# Substitutions in a minibinder against a Sel1 repeat protein

The target, a Sel1 repeat family protein from Burkholderiaceae: MNTSDSEILLKAEDALNSGNTRKAIKLLRPLIEKSDPAALFLYAHFSIPASETEVEFDERRIGILRSLNDLGYAPGVYELGICYEIGDLVERDQILSSALYKKAAELGYSKAKLRYGLDLYYGSNGIKTDETLGLAFIKQAADDNVEGAETQWNELKGT

The starting minibinder, 87 residues long: MKLLKKVKKQVKEVIEEHPDDVDVVKKKLQELMEEVVDEIFDVVDDDDDDDEDPSVRGPSRSKRRQDLYLKLKLMVFQEFNKFKKKK

This is the structural model for those sequences.
Amino acid sequence: MNTSDSEILLKAEDALNSGNTRKAIKLLRPLIEKSDPAALFLYAHFSIPASETEVEFDERRIGILRSLNDLGYAPGVYELGICYEIGDLVERDQILSSALYKKAAELGYSKAKLRYGLDLYYGSNGIKTDETLGLAFIKQAADDNVEGAETQWNELKGT
Amino acid sequence: MKLLKKVKKQVKEVIEEHPDDVDVVKKKLQELMEEVVDEIFDVVDDDDDDDEDPSVRGPSRSKRRQDLYLKLKLMVFQEFNKFKKKK
């Protein structure tokens, strides 16, 4: 992504934070057309009701998350993992969910380190318990300042 | 908001019913979280219908379900860890 694309993304994010979704879409459109992962990720989170139905938005959102997984864009991989964990937009698949959290964590996404670490520590989502590896991921998430991770680390370390 | 408070009360009830059996509490809290998934869909889908600016759709139902689920699951882990640490 070049410097101009980074500036466009910042402006689009500012527009979304200000409630100006039409401005955000206009800014994102050229980046979406060339499949920029960060632009696709932003576009997965909002809609204009006059432009699409809720069903159309859901289909676009899951389609984008699947594309982001194919591209290796870690925040999208992580959100797709949550979709599979609870059966949201997809048929529930806890084993796939944990694999997606692992993938996102290995791509460096700090929120996924906490989720995968907890799954390993407790044996959640049908994976085999590995408390040592789980604690290591939870510590990494705490070092990365992931919300809630320091509390989890402090409660679990030394047990 | 009401679901978070309800689930937190249920977590404390499980712990109070089995104060010395860490494995039973863990199993029952896992079962509780399976039941909570269905309630998340009901709560989020019902809350959407009357709150919008008609020109802008709020955050997707999917994103709101995910955020609520993660918040609830983190709270359940935290309560279980406090229980386990006292043992």

All structures and binding outcomes described here were predicted computationally, and none was measured in an assay.

The binder met the target through its second and third helices. At one end of the site, binder Arg57 lay against the target loop carrying Ser47 and Pro49. In the middle, binder Ser62, Arg65, Gln66, Tyr69 and Lys73 faced target Ile82 and Ile86 and the charged residues around them: Arg61, Glu85, Asp88 and Arg115. At the other end, binder Lys26, Phe77, Phe80 and Asn81 gathered around target Tyr122. Each step modified the running best, initially the starting design, and was compared with it.

## Step 1: Val56→Tyr + Phe77→Met

In binder helix 3, Val56 had no steady partner, while Phe77 rested on target Leu118 and Tyr122. The model returned essentially unaltered binding, and the pair was dropped. Tyr56 reached target Gly19 and Thr21, and Met77 kept both of the ring's partners, suggesting that a flexible hydrophobic side chain could also serve there.

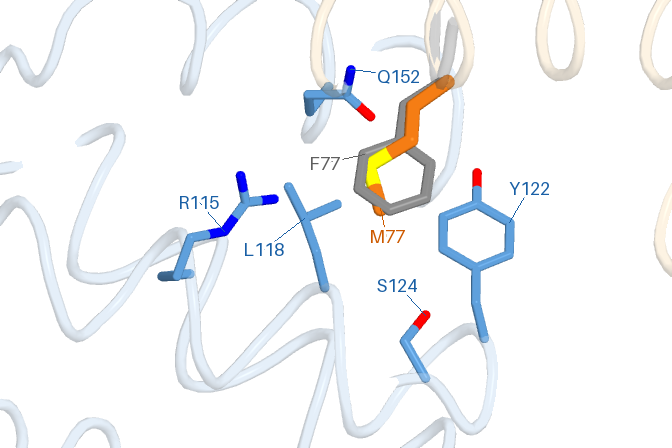
Phe77→Met near target Leu118 and Tyr122, with the old side chain in gray, the new one in orange and target residues in blue. Dashes in these pictures mark polar contacts in a single prediction; the text follows the consensus of the predictions, so the two can differ.

## Step 2: Phe41→Leu + Leu74→Val

Phe41 in helix 2 lay against target Asp88, and Leu74 in helix 3 against target Gln152. With both substitutions present, the binder's hold was predicted to stay about the same, and neither was kept. Leu41 had no steady contact, and Val74 only grazed target Arg115 and Gln152. Gains elsewhere, including a salt bridge from binder Lys73 to target Asp119, may have compensated.

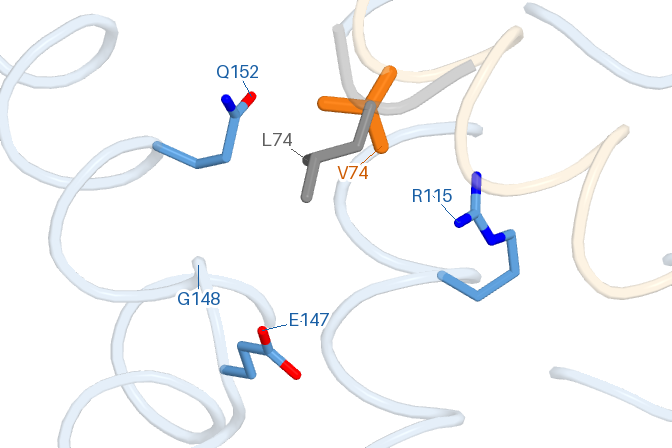
Leu74→Val near target Arg115 and Gln152.

## Step 3: Pro54→Asp + Gln78→Lys

In helix 3, Pro54 brushed target Pro49, and Gln78 brushed target Thr151, Gln152 and Glu155. The predicted outcome was no appreciable change in affinity, so the running best stood. Both new side chains stayed peripheral and formed no salt bridge, which probably explains why their charges mattered little.

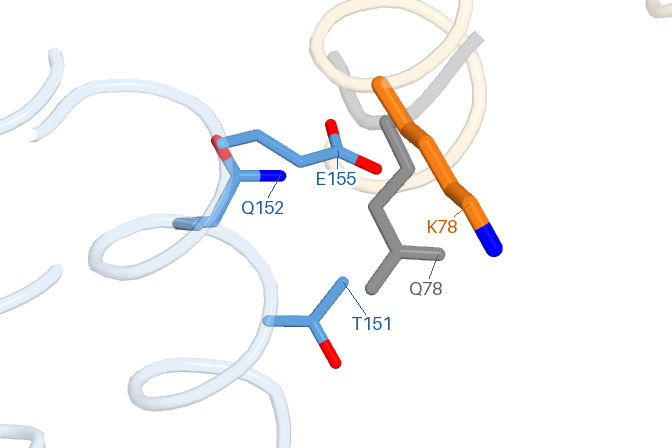
Gln78→Lys near target Thr151, Gln152 and Glu155.

## Step 4: Tyr69→Glu

Tyr69, midway along helix 3, hydrogen-bonded to target Glu85 and covered both it and Ile86. With glutamate, the modelled binder appeared to bind about as tightly, and tyrosine was retained. Glu69 still touched target Ile86 and paired with target Arg115, but sat near the like charge of target Glu85. Attraction and repulsion may have roughly cancelled.

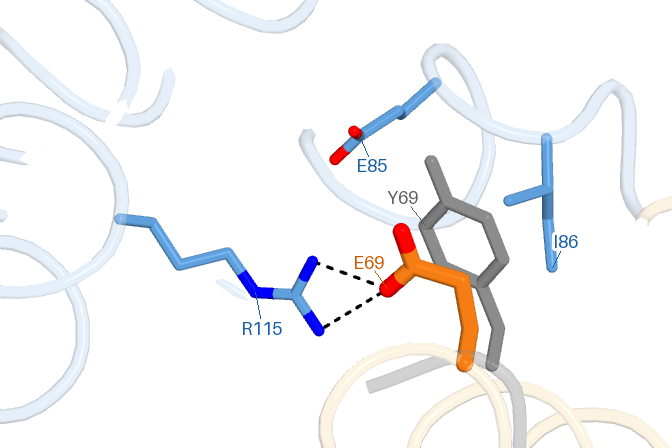
Tyr69→Glu near target Glu85, Ile86 and Arg115.

## Step 5: Leu74→Phe

Leu74, which contacted target Gln152, was exchanged for an aromatic residue. This binder was computed to bind about as strongly as the running best and was set aside. Phe74 settled against target Leu118 instead, apparently trading one contact for another of similar worth.

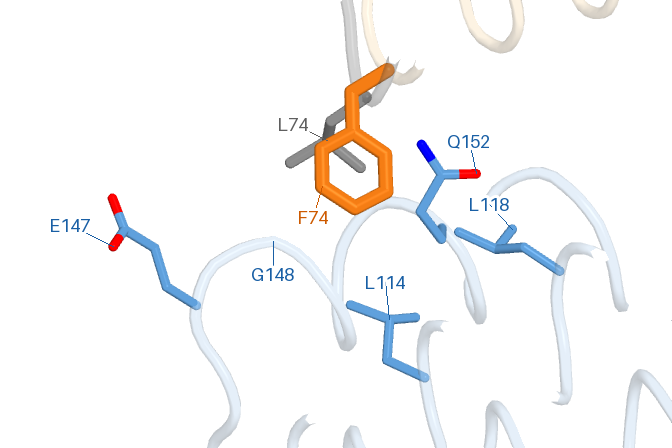
Leu74→Phe near target Leu118 and Gln152.

## Step 6: Arg57→Ala + Arg65→Ile

In helix 3, Arg57 lay on target Ser47 and Pro49, and Arg65 formed a salt bridge with target Asp88. The model indicated little change in binding, and the pair was not adopted. Ala57 only skimmed target Leu16, Gly19 and Thr21, as Ile65 did target Ile86 and Asp88. The contacts do not clearly explain why these losses were tolerated.

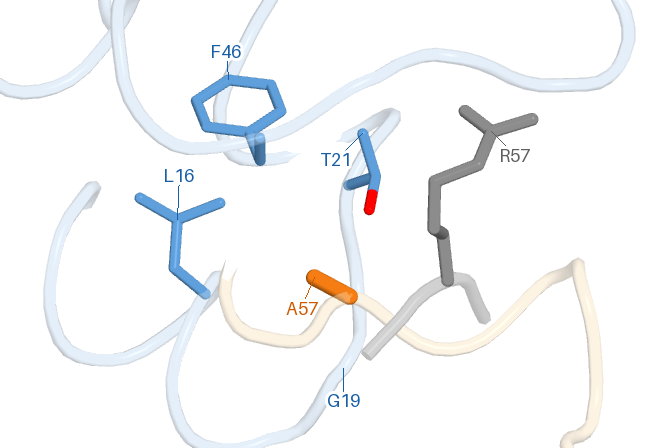
Arg57→Ala near target Leu16, Gly19 and Thr21, with the old binder laid onto the new pose.

## Step 7: Pro59→Phe

Pro59, early in helix 3, made only glancing contact with target His45. With phenylalanine in place, the binder's hold was predicted to tighten greatly, and this design became the running best. Phe59 packed against target Leu16, Thr21 and Phe46. The ring probably covered a largely nonpolar patch that proline could not reach, and removing a proline may also have favored the helix.

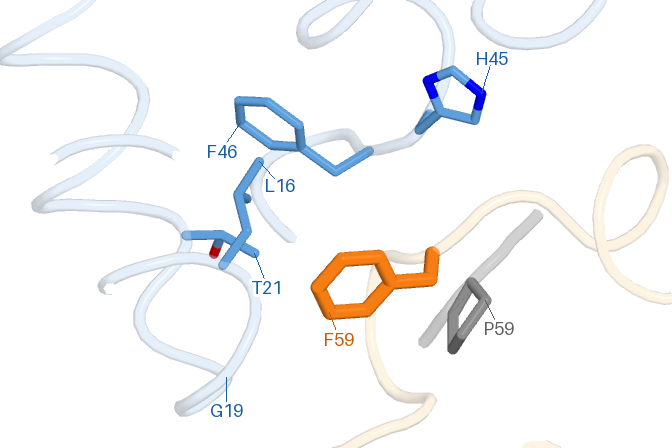
Pro59→Phe near target Leu16, Thr21, His45 and Phe46.

## Step 8: Ser62→Ala + Phe80→Asn

In helix 3, Ser62 hydrogen-bonded to target Arg61 and Asp88, while Phe80 leaned on target Tyr122. The prediction was a large loss of affinity, and the pair was discarded. Ala62 and Asn80 scarcely reached those partners. Losing the hydroxyl, the aromatic packing or both could account for the drop.

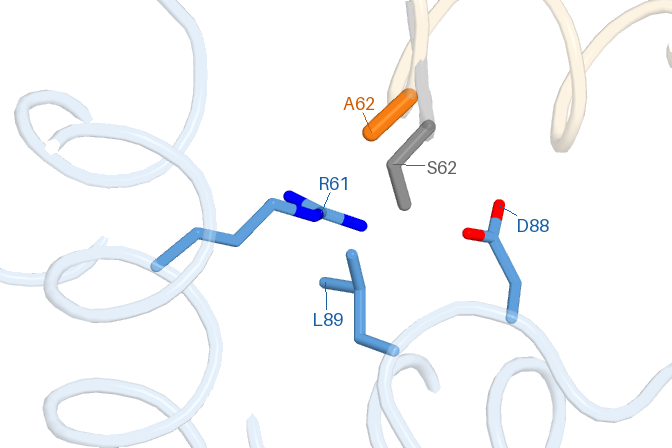
Ser62→Ala near target Arg61, Asp88 and Leu89.

## Step 9: Arg57→Tyr + Gln66→Arg

Binder Arg57 now only grazed target Pro49, while Gln66 hydrogen-bonded to target Arg61 and touched target Ile82. With these substitutions, the modelled binder appeared to bind far less tightly, and both were rejected. Tyr57 hydrogen-bonded to target Glu13 and lay among target Leu16, Asn17, Leu42 and His45. Arg66 bridged to target Glu79 but brought its positive charge close to target Arg61. That repulsion may have outweighed the new contacts, although the tyrosine could share the blame.

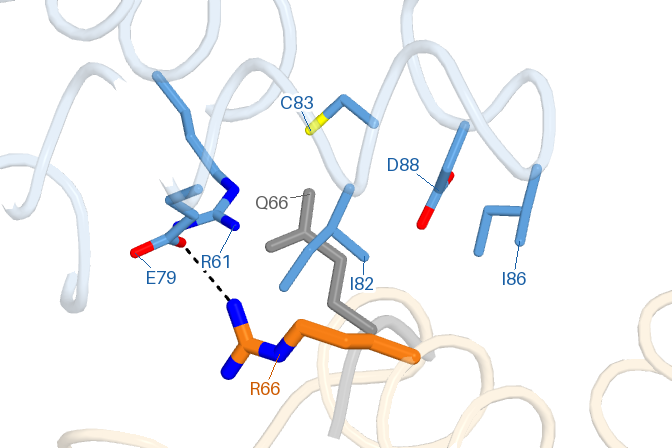
Gln66→Arg near target Arg61, Glu79 and Ile82.

## Step 10: Gln30→Tyr + Gly58→Leu

Gln30 in helix 2 brushed target Tyr122, Gly123 and Ser124, and Gly58 in helix 3 shared a backbone hydrogen bond with target Ser47. The variant was computed to bind more weakly than the running best and was dropped. Tyr30 hydrogen-bonded to the backbone of target Tyr122, while Leu58 lost the glycine's bond and hardly met target His45 and Phe46. Bulk at position 58 may fit poorly against this loop, but it was not tested alone.

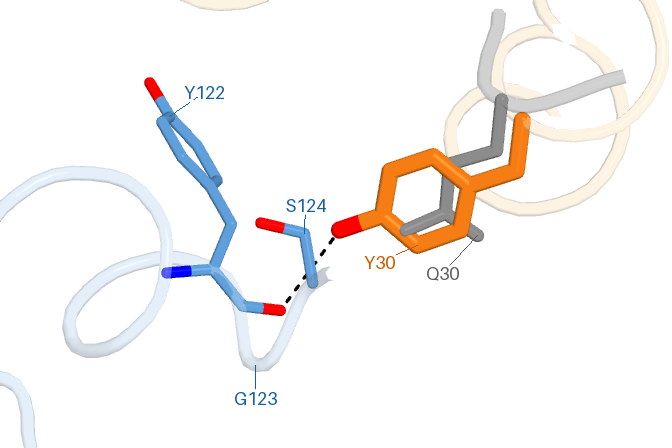
Gln30→Tyr near target Tyr122, Gly123 and Ser124.

## Step 11: Arg65→Ile + Phe80→Tyr

Binder Arg65 paired with target Asp88, and Phe80 sat on target Tyr122. The model reported impaired binding, leaving the running best in place. Tyr80 kept its partner and Ile65 met target Ile86, but the salt bridge vanished, as did other polar links, including that from binder Ser62 to target Arg61. Because Ile65 had been tolerated in step 6, its cost may depend on its neighbors, or the added hydroxyl at position 80 may have contributed.

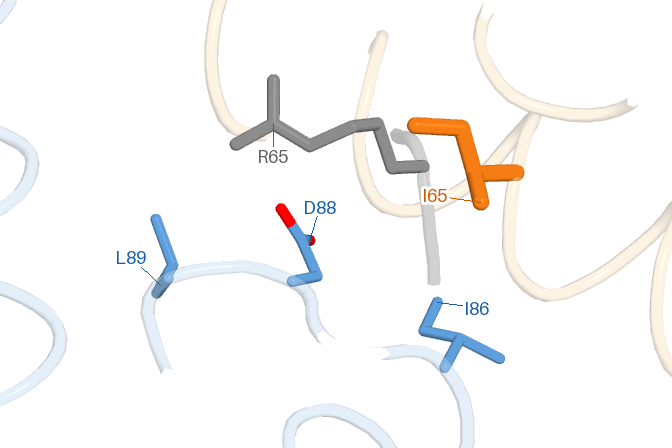
Arg65→Ile near target Ile86, Asp88 and Leu89.

## Step 12: Phe41→Met

Phe41 in helix 2 rested against target Asp88. With methionine there, the binder's hold was expected to remain much the same, and phenylalanine stayed. Met41 made the same contact, suggesting, as step 2 did, that the ring was dispensable.

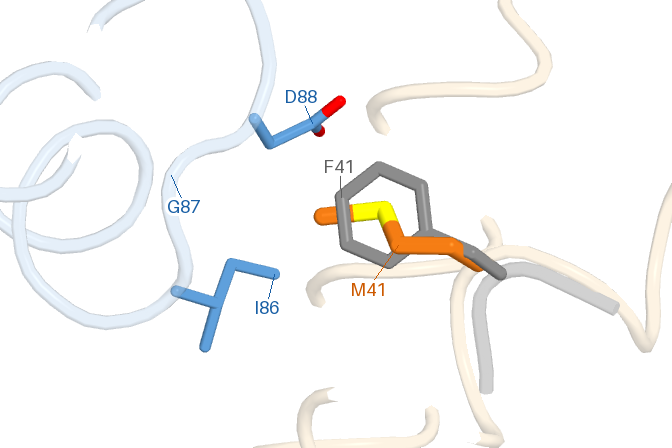
Phe41→Met near target Ile86, Gly87 and Asp88.

## Step 13: Arg65→Lys + Gln66→Asp

Of these helix 3 neighbors, Arg65 bridged to target Asp88, and Gln66 engaged target Arg61 and Ile82. The predicted outcome was a gain of affinity, and both substitutions joined Phe59 in the running best. Asp66 stayed on target Ile82 and formed a salt bridge with target Arg115, whereas Lys65 only lightly touched target Ile86 and Asp88. Binder Arg57 also gained a bridge to target Glu54. An acid at position 66 plausibly suits the nearby target arginines, consistent with step 9, though neither step isolated it.

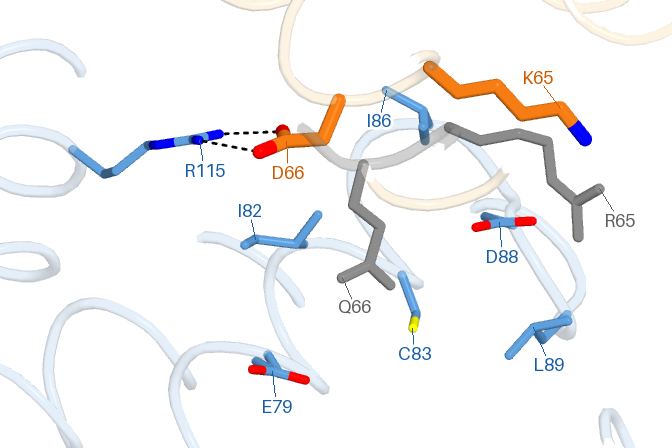
Arg65→Lys + Gln66→Asp near target Ile82, Asp88 and Arg115.

## Step 14: Ser55→Gly + Lys87→Leu

Ser55, early in helix 3, touched target Pro49 and shared a backbone hydrogen bond with target Ser47. The binder's terminal Lys87 had no steady partner. With both replaced, modelled binding appeared about as tight, and the pair was left out. Gly55 lost the packing but kept the bond, which needs no side chain and may have sufficed. Leu87 remained unengaged.

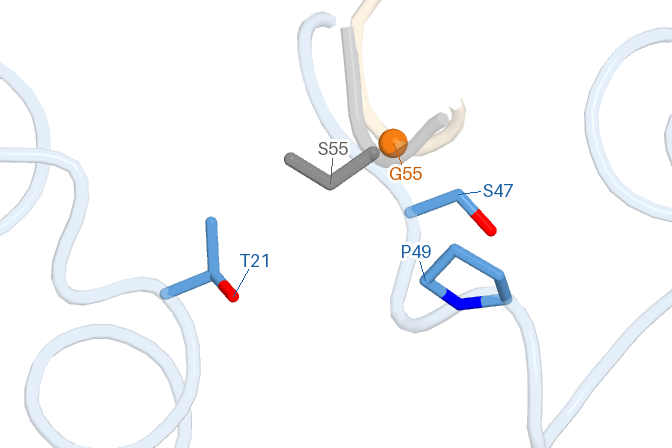
Ser55→Gly near target Thr21, Ser47 and Pro49.

## Step 15: Gln30→Leu + Val56→Leu

Binder Gln30 was in marginal contact with target Tyr122 and Gly123, as was Val56 with target His45. This binder was computed to bind more strongly than the running best and replaced it. Leu30 packed against target Ser124, and Leu56 against target Thr21. Firmer packing at opposite ends of the site probably helped, perhaps along with leucine's preference for helices, but the two contributions could not be separated.

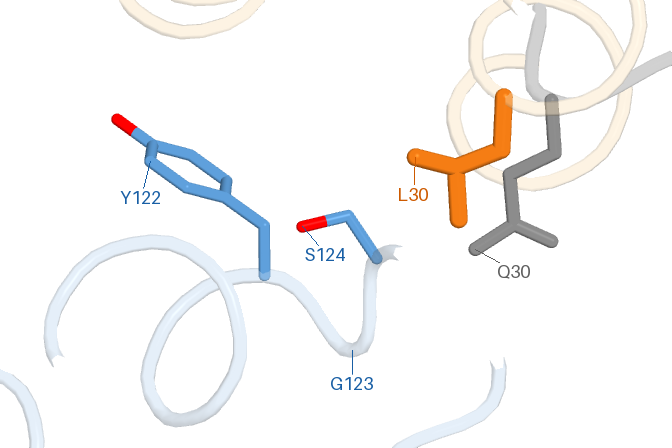
Gln30→Leu near target Tyr122, Gly123 and Ser124.

## Step 16: Lys65→Asn

In the running best, binder Lys65 now formed a salt bridge with target Asp88. The model gave weaker binding for asparagine, so lysine was kept. Asn65 touched target Ile86 and hydrogen-bonded to target Asp88. In this setting, a neutral hydrogen bond was probably a poor replacement for the charge pair.

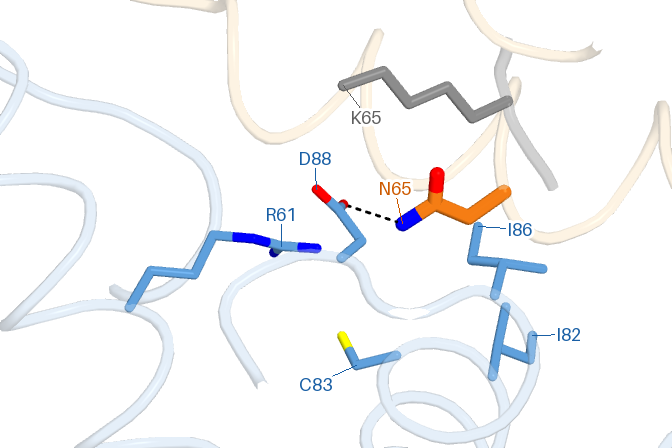
Lys65→Asn near target Ile86 and Asp88.

## Step 17: Val37→Ile

Val37 in helix 2 lay against target Ile86 and Arg92. With isoleucine present, the binder's hold was predicted to change little, and valine remained. Ile37 had the same partners, so its extra carbon seemingly added little.

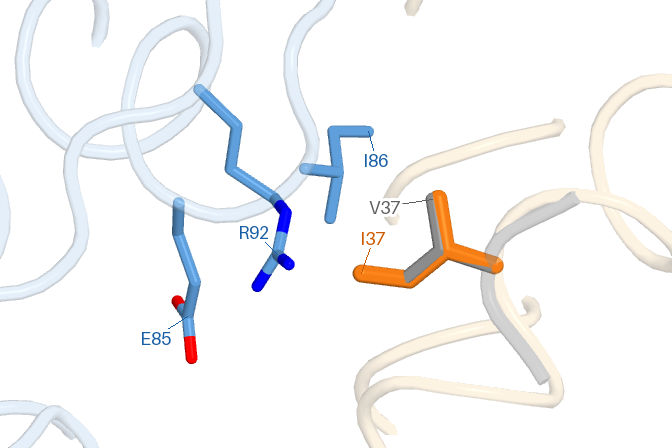
Val37→Ile near target Glu85, Ile86 and Arg92.

## The overall best design

The best design came from step 15 and carried Gln30→Leu + Val56→Leu + Pro59→Phe + Arg65→Lys + Gln66→Asp. It was predicted to bind far better than the starting design, and its interface was modelled with confidence.

Its sequence: MKLLKKVKKQVKEVIEEHPDDVDVVKKKLLELMEEVVDEIFDVVDDDDDDDEDPSLRGFSRSKRKDDLYLKLKLMVFQEFNKFKKKK

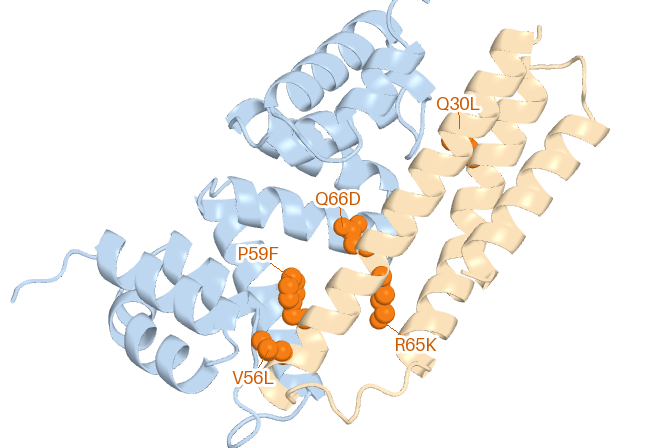
The whole final complex, with the target in pale blue, the binder in pale orange and side chains that differ from the start as orange spheres.

## What this target wants from a binder

The predictions favor an interface carried by helix 3 and supported by helix 2. The clearest preference was for phenylalanine over proline at binder position 59. Its ring first met target Leu16, Thr21 and Phe46 but finally lay on target His45 and Arg61, so its exact seat is less certain than its predicted benefit.

In the middle, the predictions favor a small hydrogen-bonding residue at binder position 62 and a positive one at 65, both facing target Asp88, with an acid at 66 facing target Arg115. Binder Lys73 complemented target Glu85 and Asp119. Toward the ends, the favored pattern has leucines at binder positions 30 and 56, a hydrophobic residue at 77, and phenylalanine at 80 against target Tyr122. The changes tried at binder positions 37, 41, 69 and 74 made little difference.

The predictions argue against asparagine at 65 and, on the evidence of paired substitutions only, against arginine at 66 with tyrosine at 57, alanine at 62 with asparagine at 80, leucine at 58 with tyrosine at 30, and isoleucine at 65 with tyrosine at 80.